# Fitting a helical minibinder to a DUF7344 protein

How do you grip a surface where greasy side chains sit among charged and polar ones? A binder has to cover the former without leaving the latter short of partners. That is the problem posed by this largely helical site on a DUF7344 domain-containing protein from Salinigranum.

Here is the target: MARTSGRGAADDRLVGELVTSPQRREVVRHLIDSDGAATFDDVVSVLTGEEERTMTAVRLHHVHLPKLESAGAVEWDEETEVIELTSRARVAVDSVTGMEPFGDLVEN

And here is our starting binder, 67 residues long: MSEEEKKERIKFYAKPIKLEAEHLEKIVNEYLENPGEGKTEYMFKILDSIDVLEEFKKQLIRAIEAN

Predicted starting complex, target first:
Amino acid sequence: MARTSGRGAADDRLVGELVTSPQRREVVRHLIDSDGAATFDDVVSVLTGEEERTMTAVRLHHVHLPKLESAGAVEWDEETEVIELTSRARVAVDSVTGMEPFGDLVEN
Amino acid sequence: MSEEEKKERIKFYAKPIKLEAEHLEKIVNEYLENPGEGKTEYMFKILDSIDVLEEFKKQLIRAIEAN
Repeated sequence: MARTSGRGAADDRLVGELVTSPQRREVVRHLIDSDGAATFDDVVSVLTGEEERTMTAVRLHHVHLPKLESAGAVEWDEETEVIELTSRARVAVDSVTGMEPFGDLVEN
Repeated sequence: MSEEEKKERIKFYAKPIKLEAEHLEKIVNEYLENPGEGKTEYMFKILDSIDVLEEFKKQLIRAIEAN
């Protein structure tokens, strides 16, 4: 089954942006773990493994946050650098919790 | 903005493309260390990296069109 018929196109897009990207899933997981909000720098630190921090920030700024924001998953205030999880993203994540690859997106 | 500053901005957008291609190669090499393990997740990492390359390509082209 490619998707459920009970979700609207916007929710399907939001879920799709998470299915296709381990990094976008990690952004959302961190926001959930942080009571729905984190700074840009906090998210960069979480995503940075053994890769250079600069490249992680470039991907986050130019690719991942724009895709999450366009899908309605986050709101990003570039002036304050605060990223906030939307209530719609919280609901969508709850609907797929426990399904691969979404496993541990919700904090215990 | 000087012509030299415009050239430097265009060069700046090309550098992430090179670095992302190297990142994609690392993903493939990691999968090949234990073939079959995590196949679906590695496929998503590769697709995500290709999407990142597409976005960097768009930004490079836009920088050229603007200058």

Every structure and effect on binding here is a computed best guess, with nothing measured. Replacements are always in the binder, and each variant is compared with the template, the best design so far.

## 1. E20→M

We make a change in the binder's first helix: E20→M. The predicted outcome for binding is a large decline. Glutamate forms a salt bridge with target R59, which neutral methionine cannot do, and the variant has no reliable placement. That charge pair probably matters, and we keep E20.

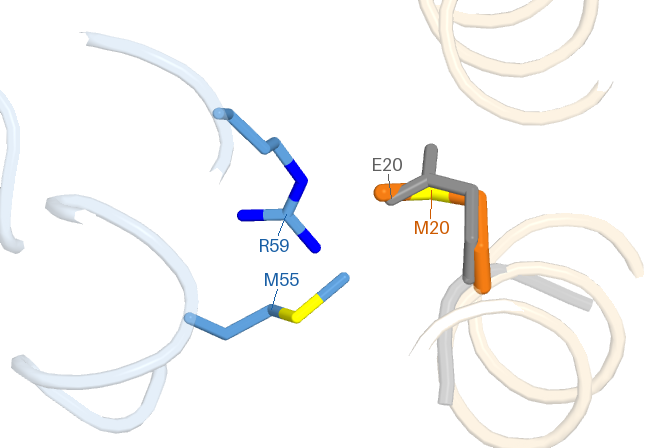
E20→M laid onto the template's pose, with the old side chain gray, the new one orange, and target M55 and R59 blue. The close-ups each come from a single predicted structure, whose polar contacts are dashed; the text goes by what most predictions agree on, which may be fewer bonds.

## 2. P16→A

The change is P16→A, and the predicted hold on the target is tighter. Proline rests against target M55, which alanine only grazes. Elsewhere, binder F12 now meets target V58, and binder Y13 touches and hydrogen-bonds to target H62. Removing a proline may let the first helix settle more favorably. This becomes the template.

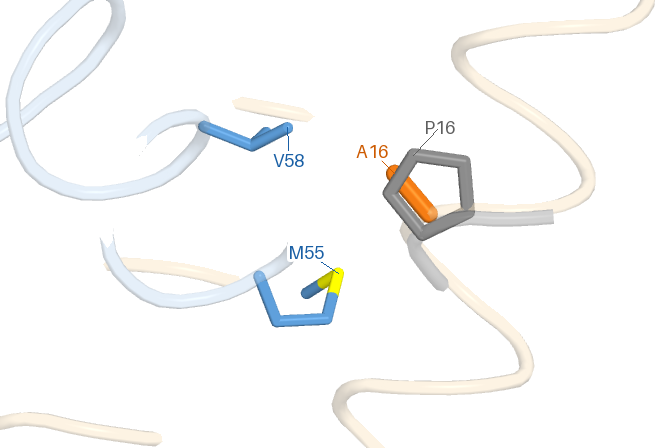
P16→A beside target M55 and V58.

## 3. H23→R + D48→E

Judged against the template, the H23→R + D48→E variant's modelled hold is firmer. Arginine lies against target R59 as histidine does, despite the like charge. On the second helix, the longer glutamate gives up aspartate's salt bridge to target R24 but keeps the hydrogen bond to target S21. It also reaches target P22, Q23 and H64, hydrogen-bonding to the Q23 backbone. That fit is a plausible cause, though neither replacement is tested alone. We carry both forward.

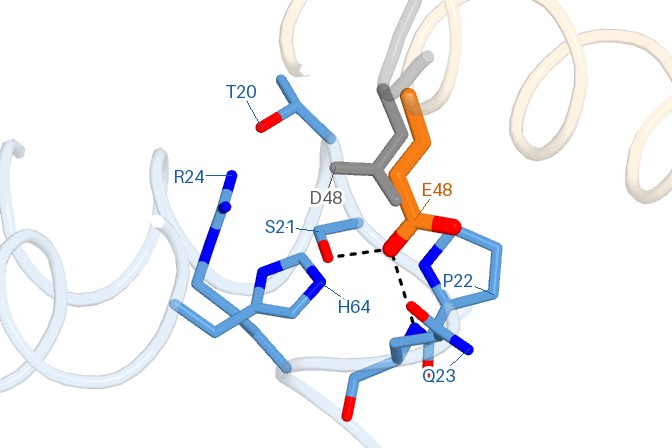
D48→E among target S21, P22, Q23, R24 and H64.

## 4. E20→Q + F44→L

Now we make the replacements E20→Q + F44→L. The expected outcome for binding is a decline. Glutamine turns the salt bridge with target R59 into a hydrogen bond. Leucine, on the second helix, keeps target P22 but loses V19 and P101. Either loss could be responsible, and the template stands.

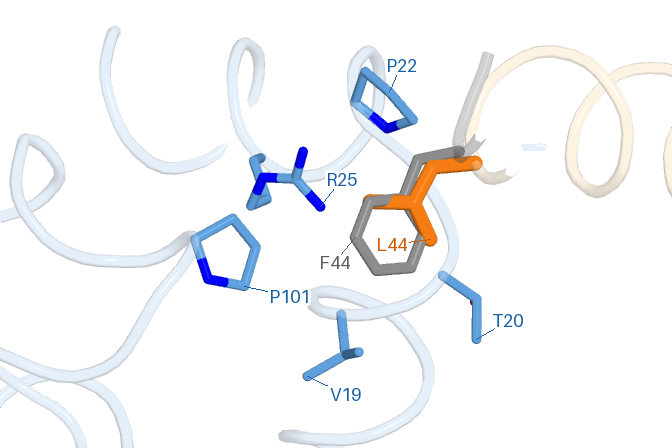
F44→L near target V19, P22 and P101.

## 5. R23→T + V52→S

The change is R23→T + V52→S, and the computed hold is much looser. Threonine hydrogen-bonds to target R59 where arginine leans against it. On the second helix, valine covers target R59 and V63, which little serine hardly reaches. Lost nonpolar contact may outweigh the relief of charge repulsion. We keep neither.

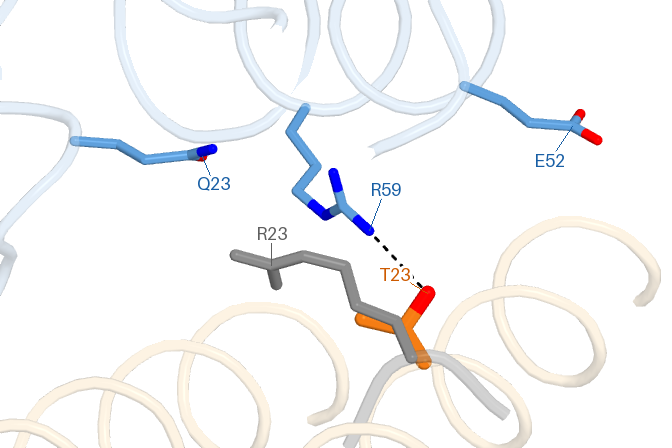
R23→T with target Q23, E52 and R59.

## 6. E48→M

Against the template, the E48→M variant's predicted hold is far looser. No trustworthy bound arrangement emerges. Methionine has the length but lacks the carboxylate that accepts hydrogen bonds from target S21 and the Q23 backbone, a likely explanation. E48 stays.

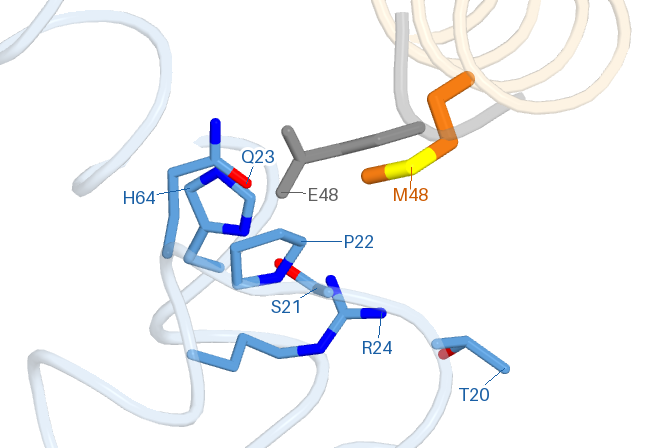
E48→M beside target S21, P22, Q23 and H64.

## 7. L19→E + K45→E

We change both helices with L19→E + K45→E. The predicted outcome for binding is a decline. Position 19 still touches target M55, but now brings a negative charge near target E52. Position 45 only brushes target P22 before and after. The added negative charge may be unfavorable, but we cannot say at which position. Both are dropped.

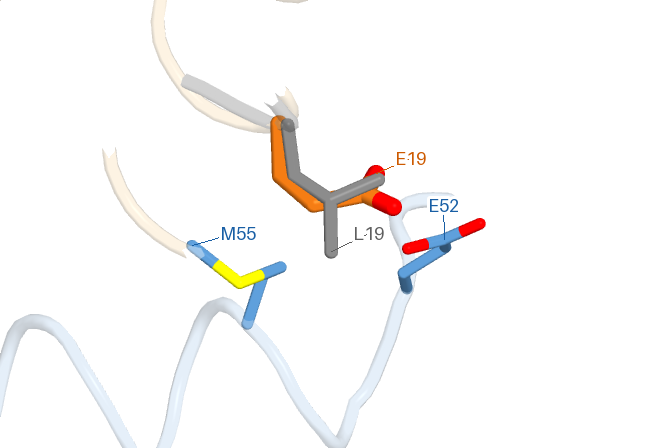
L19→E near target E52 and M55.

## 8. F44→Y

The change is F44→Y, and the modelled hold is about as tight as before. Both rings cover target V19 and P22, with tyrosine trading target P101 for T20. An aromatic ring seems to serve with or without a hydroxyl. The template keeps phenylalanine.

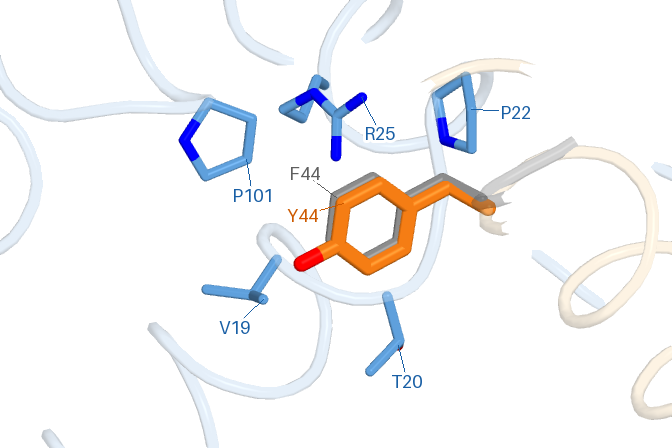
F44→Y with target V19, T20, P22 and P101.

## 9. E48→R

Compared with the template, the E48→R variant's expected hold is much looser. Its position on the target is uncertain. Arginine is bulkier, positive and a hydrogen-bond donor, so it presumably cannot stand in for the acceptor at target S21 and Q23. We retain glutamate.

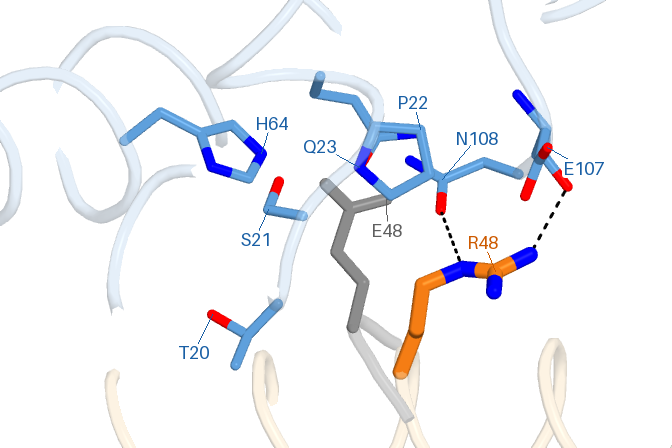
E48→R near target S21, P22, Q23 and H64.

## 10. V52→Q + E55→V

We alter the second helix with V52→Q + E55→V. The computed outcome for binding is a steep decline. In the template, V52 lies against target R59 and V63, while E55 touches V63 and forms a salt bridge with target K67. The variant cannot be placed reliably, so we can only infer that swapping polar and nonpolar character mismatches this patch. Neither is kept.

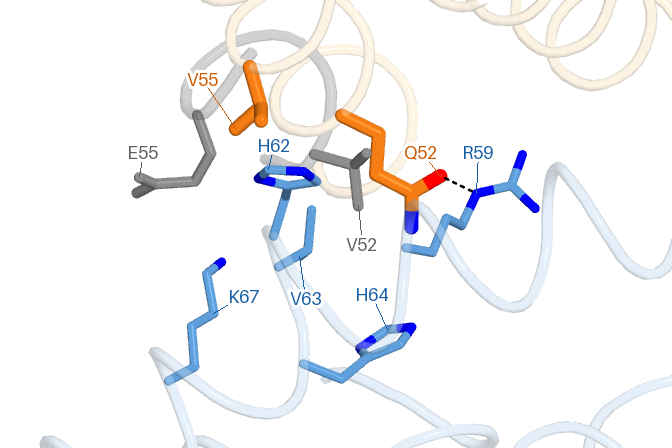
V52→Q + E55→V with target R59, V63 and K67.

## 11. Y13→F

The change is Y13→F, and the predicted hold is tighter. This first-helix ring stays against target H62 but loses its hydrogen bond. The contacts alone do not explain the gain; perhaps that bond fails to repay the cost of taking a hydroxyl out of water. This is our new template.

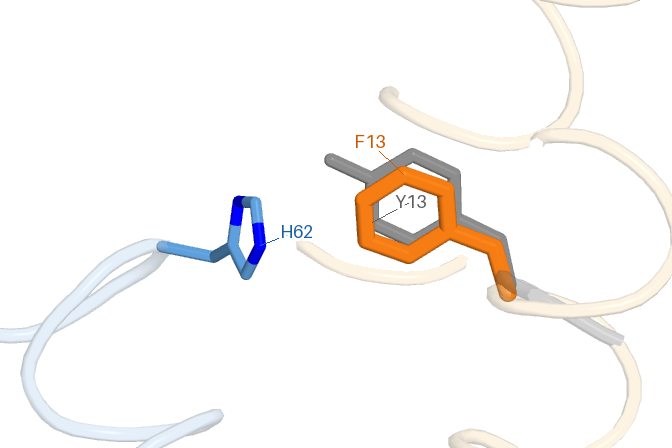
Y13→F beside target H62.

## 12. D51→E + V52→I

Judged against the template, the D51→E + V52→I variant's modelled hold is neither firmer nor looser. Aspartate has no steady partner, whereas glutamate touches target K67 and forms a salt bridge with R24, but also approaches the target's negative E17. Isoleucine keeps valine's contacts, while binder F56 loses target V63. Gains and costs may cancel, and the template stands.

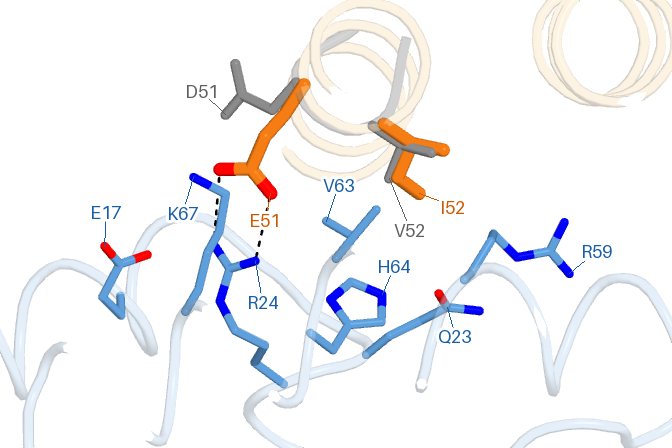
D51→E + V52→I among target E17, R24, R59, V63 and K67.

## 13. R23→Y + F56→V

We make the replacements R23→Y + F56→V. The predicted outcome for binding is a large decline. Tyrosine scarcely meets target R59. Phenylalanine, on the second helix, spans target M55, V58 and V63, whereas valine just skims V58. Other contacts shift: binder F12, E20 and E55 gain target T54, M55 and H62 respectively, but binder E48 loses target P22, and E55 loses its salt bridge to target K67. An underfilled hydrophobic patch could contribute, though the pair hides each replacement's share. We discard both.

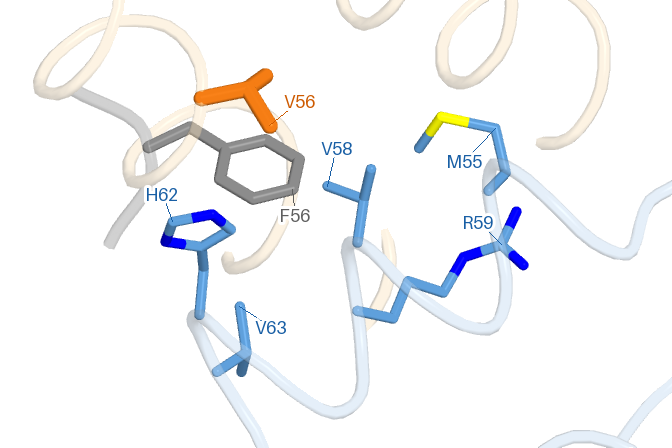
F56→V facing target M55, V58 and V63.

## 14. F44→Y

The change is F44→Y, now with binder F13 in place, and the expected hold is essentially unchanged. Either ring covers target V19, T20, P22 and P101, so the hydroxyl appears to add little. F44 remains.

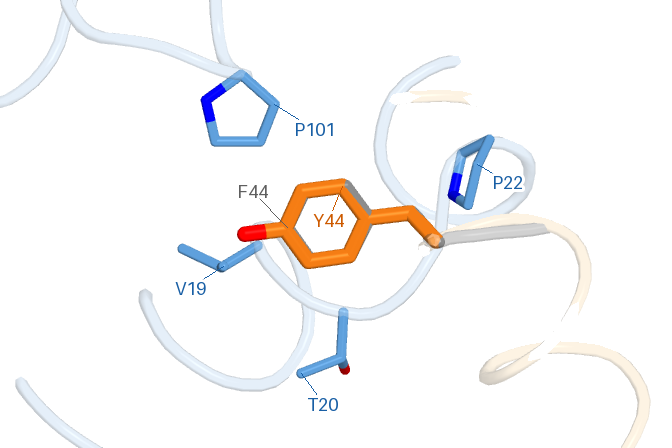
F44→Y against target V19, T20, P22 and P101.

## 15. V52→I

Beside the template, the V52→I variant's computed hold is about equally firm. Isoleucine keeps target R59 and V63 and adds H64. There seems to be room for another carbon but little reward, so valine stays.

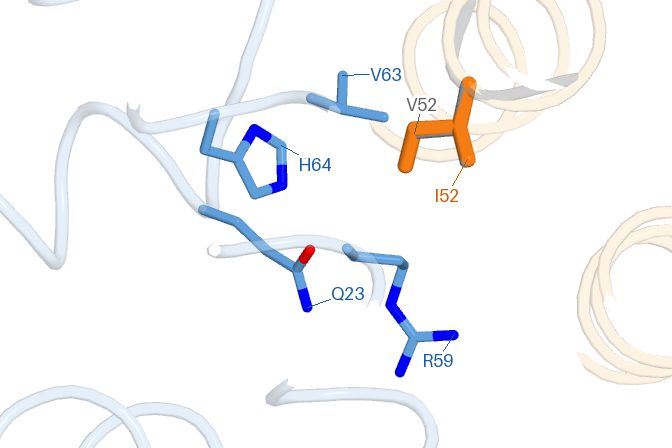
V52→I near target R59, V63 and H64.

## 16. D51→E

We make the replacement D51→E alone. The predicted outcome for binding is no real change. Unlike aspartate, glutamate forms salt bridges with target R24 and K67 and touches V63. However, it nears target E17, and binder F56 loses its V63 contact, which may offset the benefit. We keep aspartate.

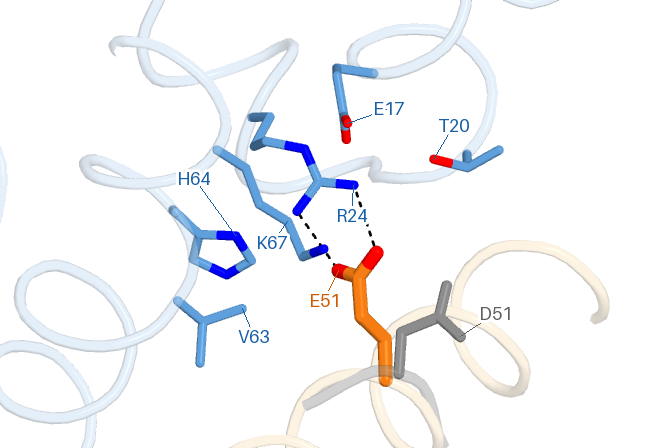
D51→E among target E17, R24, V63 and K67.

## 17. L19→E

The change is L19→E, and the modelled hold is neither tighter nor looser. Glutamate lies against target M55 as leucine does, this time without a close approach to target E52. This casts suspicion on K45→E in variant 7, although both the template and the contacts differ. Leucine stays.

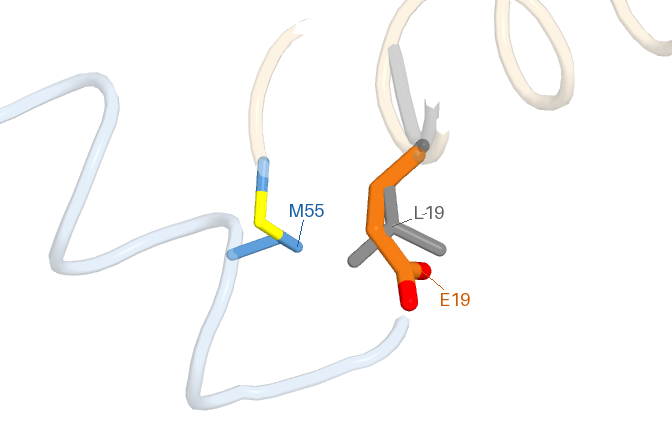
L19→E beside target M55.

## What this target wants

The best design is variant 11, carrying Y13→F + P16→A + H23→R + D48→E, and it is predicted to bind far better than the start, with a confidently modelled interface.

Here is its sequence: MSEEEKKERIKFFAKAIKLEAERLEKIVNEYLENPGEGKTEYMFKILESIDVLEEFKKQLIRAIEAN

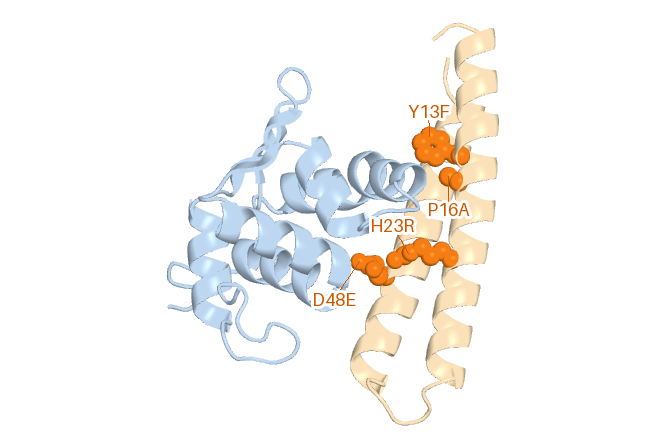
The final complex, with the target pale blue, the binder pale orange, and side chains that differ from the start as orange spheres.

The predictions favor well-placed acids: binder E20 paired with target R59, and binder E48 accepting hydrogen bonds from target S21 and the Q23 backbone. Binder E41 and E55 add salt bridges to target R25 and K67, though neither is tested alone.

Around these, the predictions favor nonpolar cover. On the binder's first helix, that means phenylalanine at 13 against target H62, with alanine rather than proline at 16. On the second, it means phenylalanine or tyrosine at 44 over target V19 and P22, valine or isoleucine at 52 against target R59 and V63, and phenylalanine at 56 across target M55, V58 and V63. Binder positions 19 and 51 accept glutamate without benefit.

Above all, the predictions argue against removing the acids at binder positions 20 and 48. Less certainly, because the evidence comes from paired replacements, they disfavor smaller side chains at 44 and 56 and polar ones at 52.